Substitutions in a nanobody against a DUF2089 domain-containing protein

The starting design is a 122-residue nanobody that lays all three CDR loops against a largely helical face of its target, a DUF2089 domain-containing protein. The structures and effects on binding described here all come from computational prediction, and none has been measured at the bench.

Target sequence: MIKEWNELTRLTGGAALVVERVRLAESGIAIEGEFAPPVLATLSAEDQVFIMAFIGAHGSIKDMERLFGISYPTVKNRLDKLANRLKMVEFEAMPRPAADSSKDVLEMLERGEISADEAVRRLE

Starting nanobody: EVQLVESGGGVVQPGGSLRLSCAASGFTSIFVTMYWYRQAAGIERELIASIGVFGDTSYADSVKGRFTISRDNSENTMYLQMNSLRAEDTGLYYCVKYNPYAGPGDKRGLVWGQGTLVTVSS

In silico complex, binder last:
Amino acid sequence: MIKEWNELTRLTGGAALVVERVRLAESGIAIEGEFAPPVLATLSAEDQVFIMAFIGAHGSIKDMERLFGISYPTVKNRLDKLANRLKMVEFEAMPRPAADSSKDVLEMLERGEISADEAVRRLE
Amino acid sequence: EVQLVESGGGVVQPGGSLRLSCAASGFTSIFVTMYWYRQAAGIERELIASIGVFGDTSYADSVKGRFTISRDNSENTMYLQMNSLRAEDTGLYYCVKYNPYAGPGDKRGLVWGQGTLVTVSS
């Protein structure tokens, strides 16, 4: 009987894992080696569900509040913790690049804020 | 408001079977862990079965092999199939919903039903 991944990670108690052997489900072919599991596989069951729901809600925090019966700050706090653990992206600095239009890009070039090569890349 | 309503309790002879149901009203979340507890007179409540968000189940030794917990997310209902009932299974059976996503102090994080009575006697 194939058990859920979470049953394995409960046994290991959160220890870092190395996957040494996998079997292709249909063919039965076994592959052996030393593989690191992807970071998403290291998350708890609850966090995996939370992420899947966030994707399904297209990022709507209000929908997350309703789906999980929790407050807005609680949703935000969980999202922040997940982002830090996954190290996907931190919004670095500016609210948004001003390259939404060709006019903005050309103005930046004219002021010397970007190079000509950079301007060409943004206009493509 | 969230409410859990158990049903399916009753009187049954030793060796018999019952199926308990726990229907949730007032919420739509299926991303919770659900439990069955039982309480015999004068005894502390005993956790007897659980089912997690991925369908993983766990059972107390006293009921393994005889009881089966399941969940129908489309009907927002949890079940406990009880087979080979014994006199020792007599008690008040509660369903419980635990929301692991709830913040500290949120009373919606743990909800108990009112209980359904199971009596095993000849």

Numbering runs sequentially along each chain, without an antibody scheme. In CDR1, Phe31 rests on target Val49 and Phe68. In CDR2, Val53 and Phe54 cover the target helix around Ala45 and Val49, while Asp56 forms a salt bridge with target Arg10. From CDR3, Pro100 meets target Glu46 and Arg78, and Tyr101 settles among target Phe50, Phe68 and Ile70. Each round alters the parent sequence, meaning the best design so far, and is judged against it.

Round 1. Pro100His replaces a CDR3 proline that leans on target Glu46 and hydrogen-bonds through its backbone to target Arg78. The modelled interaction gets weaker, and proline stays. The variant cannot be placed reliably, so its contacts offer no explanation, though the loop may need proline's rigidity.

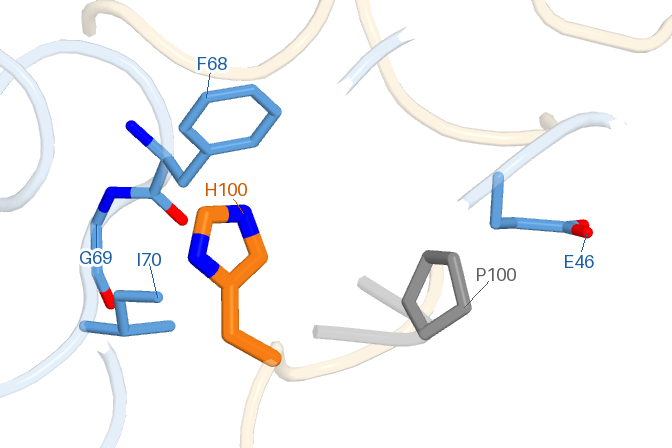
Pro100His, with the variant laid onto the parent's pose, showing the old side chain in gray, the new one in orange, and target Glu46, Phe68, Gly69 and Ile70 in blue. Dashes in these pictures mark polar contacts in a single prediction; some don't hold up in repeat predictions, and the text doesn't count them.

Round 2. Asp56His changes the CDR2 residue paired with target Arg10. By the model, binding is about as likely as before, and the parent sequence stands. Histidine only grazes target Glu7 and Arg10, which suggests that the salt bridge contributes little in this setting.

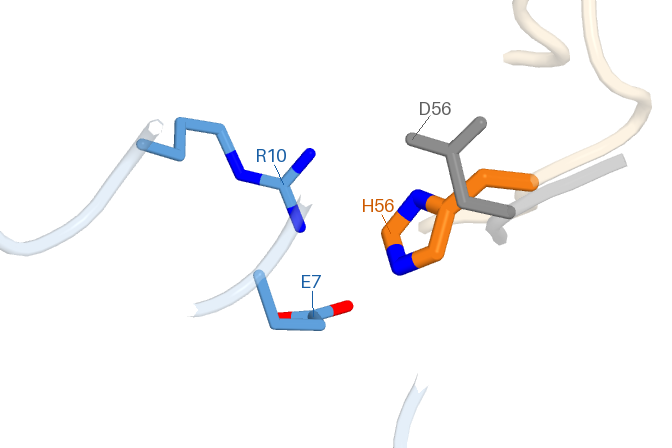
Asp56His beside target Glu7 and Arg10.

Round 3. Thr28Arg alters a CDR1 position with no consistent target contact. The modelled interaction becomes much stronger, and Arg28 is carried forward. It lies against target Leu67, and their backbones share a hydrogen bond. In CDR3, Tyr101 gains target Thr74, while Asp106 reaches target Ile70 and Ser71. Securing CDR1 may help seat the whole nanobody.

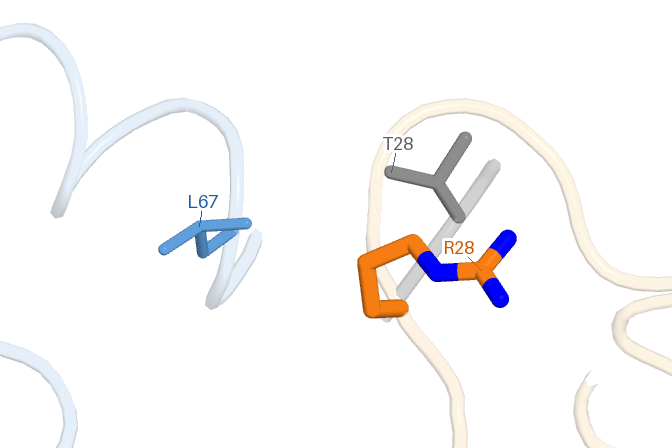
Thr28Arg with target Leu67.

Round 4. Arg28Ile/Phe54Leu/Tyr101Phe touches every CDR. In the parent, Arg28 holds target Leu67, Phe54 covers target Ala45, Gln48, Val49 and Met52, and Tyr101 meets target Phe50, Ile70, Thr74 and Arg78. The variant is far less likely to bind, by the model, and is dropped. Ile28 has no lasting contact and the smaller Leu54 keeps only target Ala45 and Val49, although Phe101 remains well surrounded. The losses at 28 and 54 are plausible causes, but their effects cannot be separated.

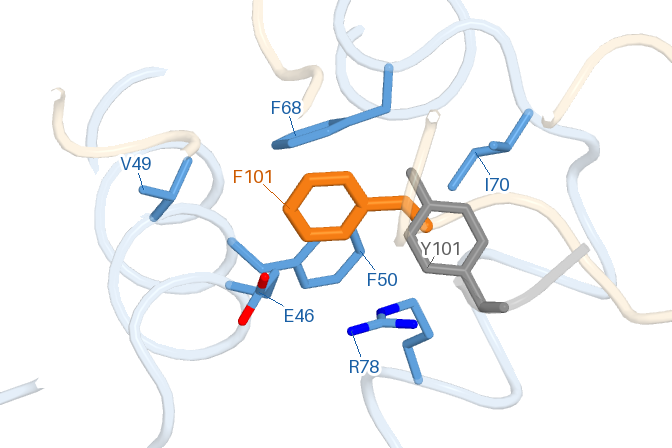
Tyr101Phe, with the parent laid onto the new pose, among target Glu46, Val49, Phe50, Phe68, Ile70 and Arg78.

Round 5. Arg108Asn shortens a CDR3 side chain that rests on target Ile70 and hydrogen-bonds to its backbone. This weakens the modelled interaction, so arginine remains. Asparagine just brushes target Gly69 and Ile70, and binder Tyr101 trades its packing against target Phe50 and Thr74 for a hydrogen bond to Asp47. The shorter residue probably lacks the reach to steady this part of the loop.

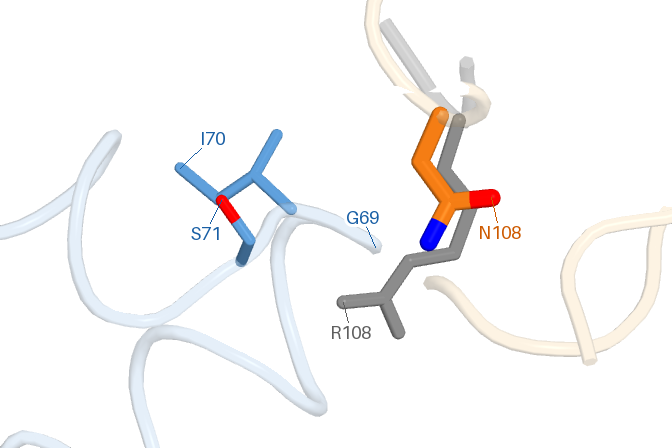
Arg108Asn near target Gly69, Ile70 and Ser71.

Round 6. Val32Tyr enlarges a CDR1 residue that scarcely reaches target Phe68. The model makes this variant more likely to bind, and it becomes the parent sequence. Tyrosine packs against Phe68 and hydrogen-bonds to its backbone, while binder Tyr101 also closes onto that residue. Better coverage of the target's aromatic ring seems to outweigh the loss of hydrogen bonds from binder Lys97 to the backbone of target Phe68 and Gly69.

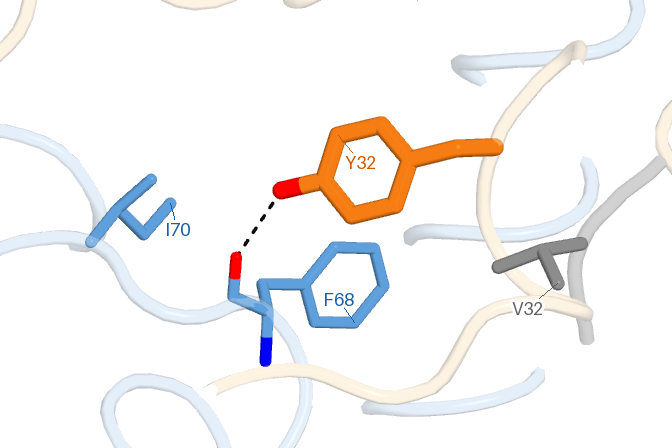
Val32Tyr with target Phe68 and Ile70.

Round 7. Tyr32Phe/Gly52Phe/Phe54Tyr changes the tyrosine on target Phe68, a CDR2 glycine with no regular partner, and the ring over target Ala45, Gln48 and Met52. The modelled interaction strengthens, and all three substitutions are kept. Phe32 gives up the hydrogen bond but stays on Phe68, and Phe52 lies against target Arg10. Tyr54 hydrogen-bonds to target Gln48 and extends its packing to Glu4 and Val49. The broader CDR2 footprint may explain the gain, though no single substitution can be credited.

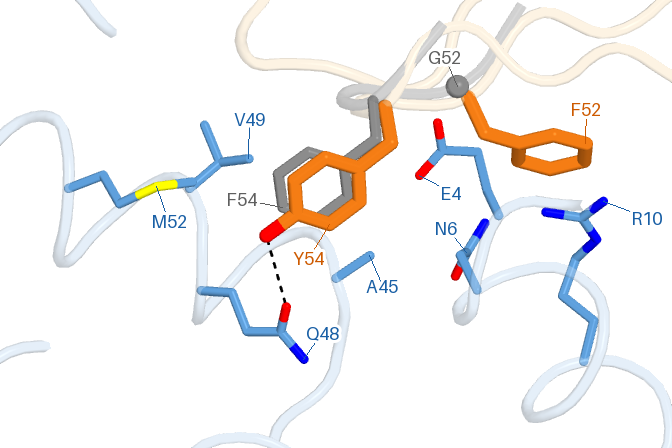
Phe54Tyr and Gly52Phe with target Glu4, Asn6, Arg10, Ala45, Gln48, Val49 and Met52.

Round 8. Phe52Asp puts an acid in place of the ring against target Arg10. Binding becomes less likely, by the model, and Phe52 is retained. Aspartate does form a salt bridge with Arg10, but binder Tyr54 loses target Glu4, and binder Asp56 loses target Asn6 and Glu7. An ion pair pays a price for shedding water, and here it apparently cannot replace the ring's packing.

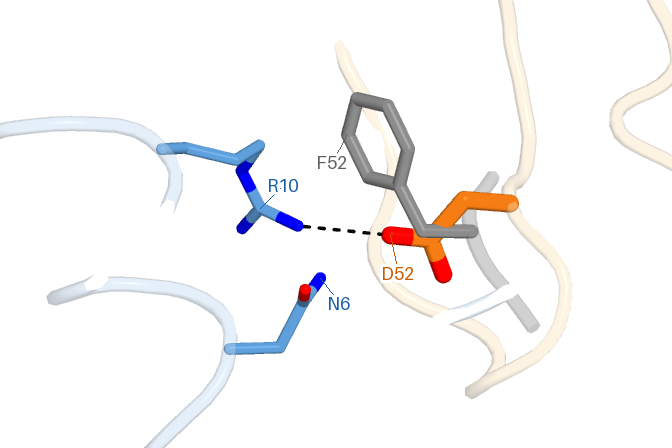
Phe52Asp beside target Asn6 and Arg10.

Round 9. Arg28Tyr exchanges the CDR1 arginine on target Leu67 for an aromatic residue. The modelled interaction is much weaker, leaving the parent sequence in place. Tyrosine finds no stable partner, and in CDR3, Pro104 leaves target Ser71 and Pro73 while Asp106 comes off target Ile70. Bulk alone seems insufficient at 28, where arginine's long, flexible side chain may allow a backbone approach that threonine, isoleucine and tyrosine do not.

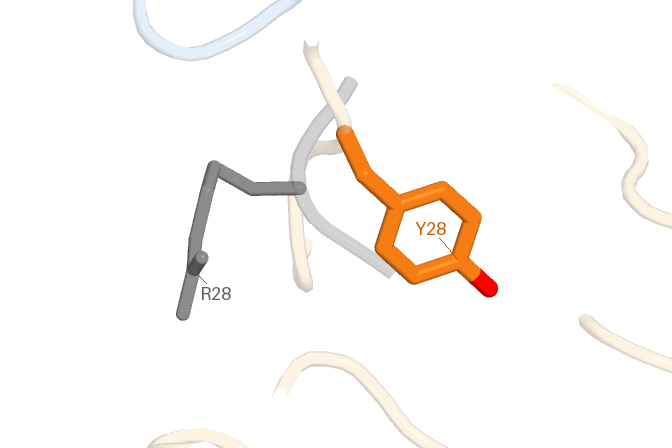
Arg28Tyr, with the parent laid onto the new pose and no target residue near enough to draw.

Round 10. Phe27Leu/Arg28Met/Phe31Ile reworks CDR1, where Phe27 touches target Phe68, Arg28 holds target Leu67, and Phe31 sits among target Val49, Ala53, Leu67 and Phe68. By the model, this combination is much less likely to bind, and it is set aside. No dependable pose emerges. Removing two rings along with the arginine may undermine the loop's fit, but the individual costs are unknown.

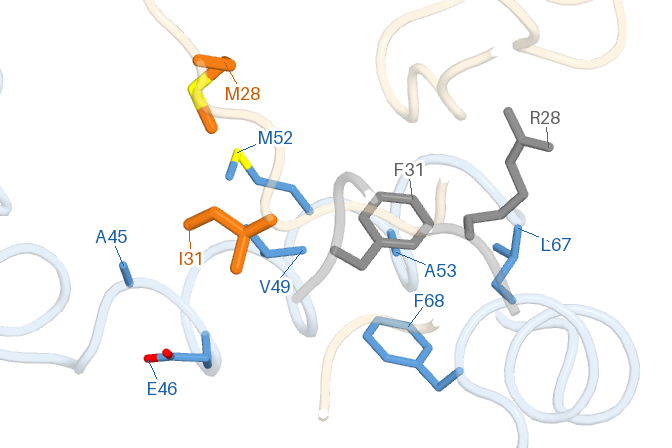
Phe31Ile and Arg28Met with target Ala45, Glu46, Val49, Met52, Ala53, Leu67 and Phe68.

Round 11. Pro100His is now made in the current parent, whose proline still contacts target Glu46 and Arg78. The modelled interaction again weakens, and proline is kept. This time histidine can be placed: it stays against Glu46 but lacks the backbone hydrogen bond to Arg78. Proline may hold the main chain in the shape that this bond requires.

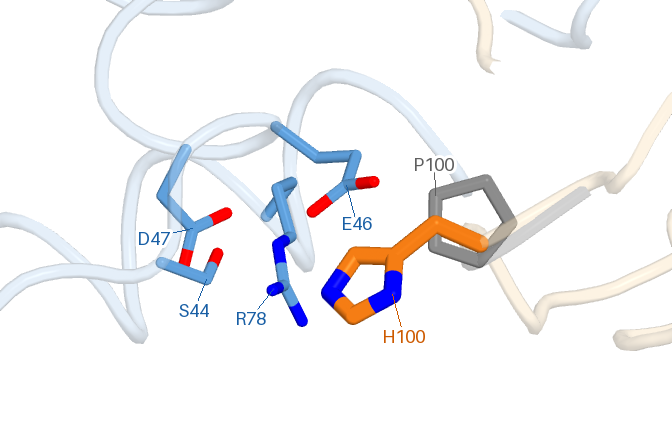
Pro100His among target Ser44, Glu46, Asp47 and Arg78.

Round 12. Val53Trp enlarges the CDR2 residue resting on target Ala45 and Val49. The result is less likely to bind, by the model, so valine stays. Tryptophan adds target Met52 and a hydrogen bond to the Ala45 backbone. However, binder Tyr54 loses its bond to target Gln48 and its packing on Val49, and binder Thr33 loses its bond to target Glu46. The indole probably makes room at its neighbours' expense.

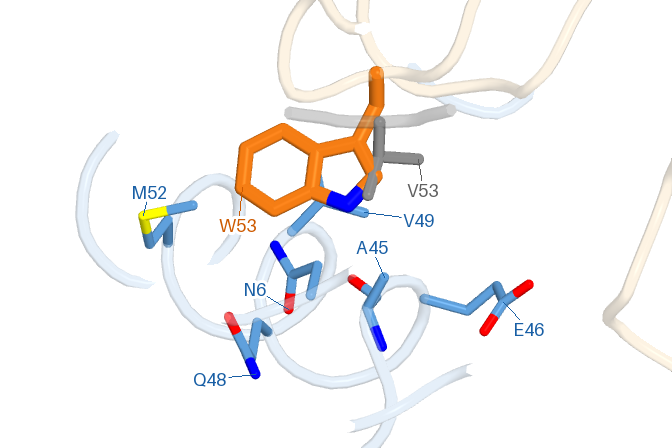
Val53Trp with target Asn6, Ala45, Glu46, Gln48, Val49 and Met52.

Round 13. Phe32Trp widens the CDR1 ring on target Phe68. A weaker modelled interaction follows, and the parent is unchanged. Tryptophan touches both Phe68 and Ile70 of the target, but binder Tyr101 loses those same partners, and binder Pro100 loses its bond to target Arg78. A single ring seems to fill this space, whereas a fused pair competes with CDR3.

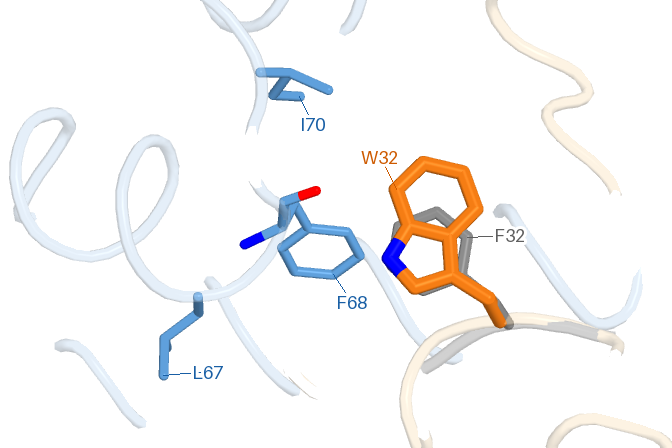
Phe32Trp near target Leu67, Phe68 and Ile70.

Round 14. Phe27Arg/Phe52Met/Tyr54Phe alters the rings on target Phe68 and Arg10, along with the tyrosine bonded to target Gln48. The model finds binding far less likely, and none of these is kept. The pose is too uncertain to read contacts from. Losing aromatic packing and the tyrosine hydroxyl could both matter, as could placing a charge beside Phe68.

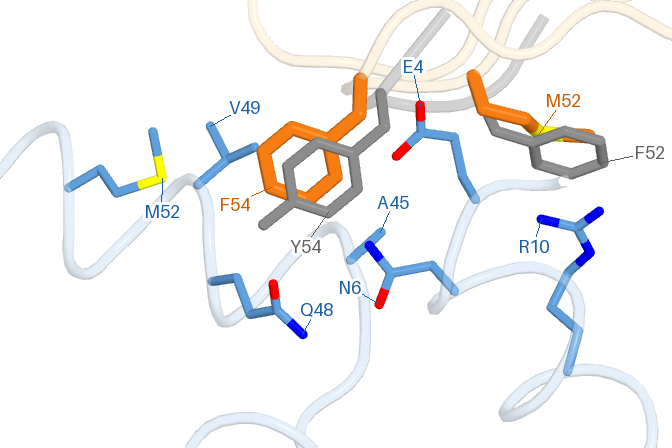
Tyr54Phe and Phe52Met with target Glu4, Asn6, Arg10, Ala45, Gln48, Val49 and Met52.

Round 15. Phe52Glu replaces the CDR2 ring on target Arg10 with a longer acid than in round 8. The modelled interaction weakens sharply, and phenylalanine remains. A salt bridge to Arg10 forms, yet binder Asp56 again loses target Asn6 and Glu7, and binder Pro100 lets go of target Arg78. With either acid, repulsion from nearby Asp56 may unsettle the loop.

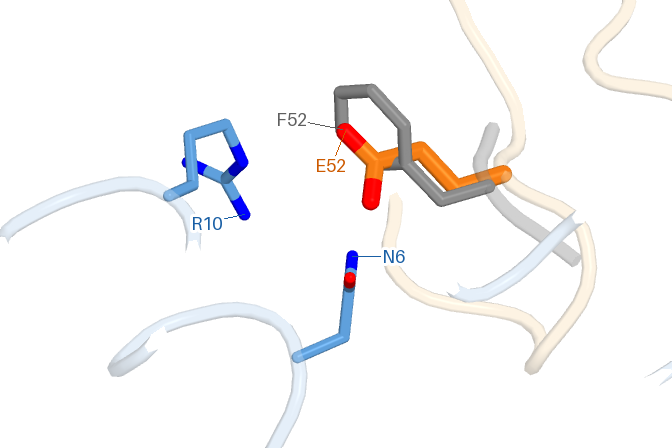
Phe52Glu beside target Asn6 and Arg10.

Round 16. Pro100Asp brings a negative charge to the CDR3 position touching target Glu46 and Arg78. This variant is much less likely to bind, by the model, and goes no further. Aspartate makes a salt bridge with Arg78 in place of the backbone bond, but it also sits close to target Glu46 and Asp47. That repulsion and a looser backbone probably outweigh the pairing.

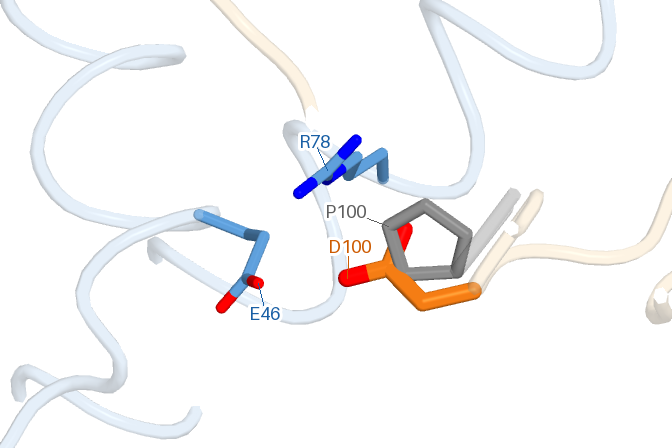
Pro100Asp with target Glu46 and Arg78.

Round 17. Arg28Ile/Tyr101Trp/Asp106Tyr spans CDR1 and CDR3. Arg28 holds target Leu67, Tyr101 lies among target Phe50, Phe68, Ile70 and Arg78, and Asp106 touches target Ile70 while hydrogen-bonding to Ser71 and Thr74. The modelled interaction is far weaker, so the parent stands. With no trustworthy pose, the cause is unresolved, although every replacement of Arg28 has accompanied a large predicted loss.

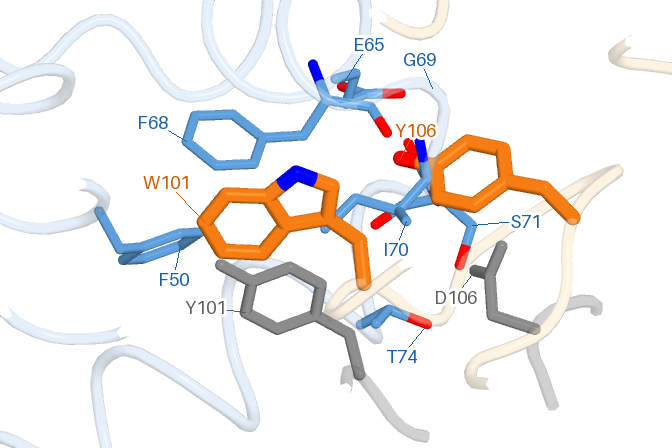
Tyr101Trp and Asp106Tyr, with the variant laid onto the parent's pose, among target Phe50, Glu65, Phe68, Gly69, Ile70, Ser71 and Thr74.

Round 18. Pro100Arg places a positive charge where proline meets target Glu46 and Arg78. By the model, binding becomes far less likely, and proline stays. Arginine pairs with target Asp47 but approaches the like-charged Arg78, while binder Pro104 loses target Ser71 and Pro73, and binder Asp106 loses target Ile70. This mixed patch appears to penalize either charge, which would explain why both fare worse than histidine.

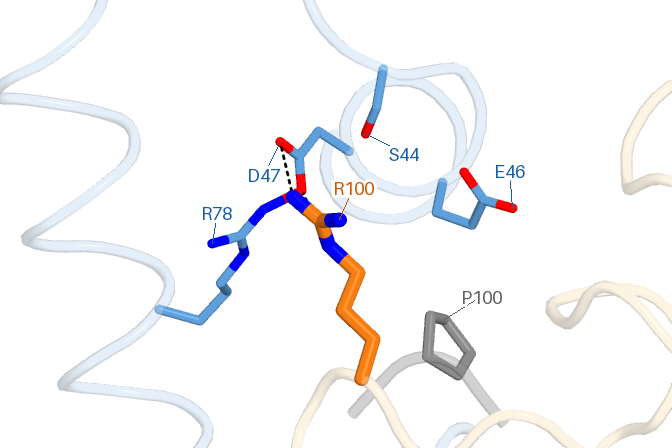
Pro100Arg among target Ser44, Glu46, Asp47 and Arg78.

The best design overall is the one from round 7, which differs from the start by Thr28Arg/Val32Phe/Gly52Phe/Phe54Tyr. Its modelled interaction is much stronger than that of the starting nanobody, and its interface is predicted with confidence.

Final nanobody: EVQLVESGGGVVQPGGSLRLSCAASGFRSIFFTMYWYRQAAGIERELIASIFVYGDTSYADSVKGRFTISRDNSENTMYLQMNSLRAEDTGLYYCVKYNPYAGPGDKRGLVWGQGTLVTVSS

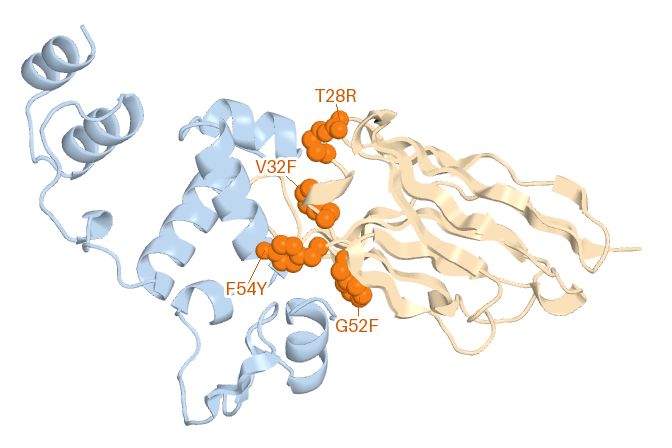
The whole final complex, with the target in pale blue, the binder in pale orange and the side chains that differ from the start as orange spheres.

The predictions favor a binder that surrounds target Phe68 and its hydrophobic neighbours with aromatic rings, here Phe27, Phe31, Phe32 and Tyr101. The clearest individual gains come from arginine at binder position 28, against target Leu67, and tyrosine at 32, where phenylalanine also serves in combination. In CDR2, they favor a compact valine at 53 and phenylalanine at 52 against target Arg10. Tyr54 fits well over target Gln48 and Met52, though its contribution is never isolated. In CDR3, they prefer proline at 100 and arginine over asparagine at 108, even though Arg108 ends up near the positive Arg78 and Lys81 of the target. Binder Pro104 and Asp106 complete the interface around target Ser71.

The predictions argue against replacing Arg28, putting an acid at binder position 52, placing either charge at 100, or crowding 32 or 53 with tryptophan. On this surface, a new salt bridge or a larger side chain tends to weaken the modelled interaction when neighbouring residues give up their own contacts to accommodate it.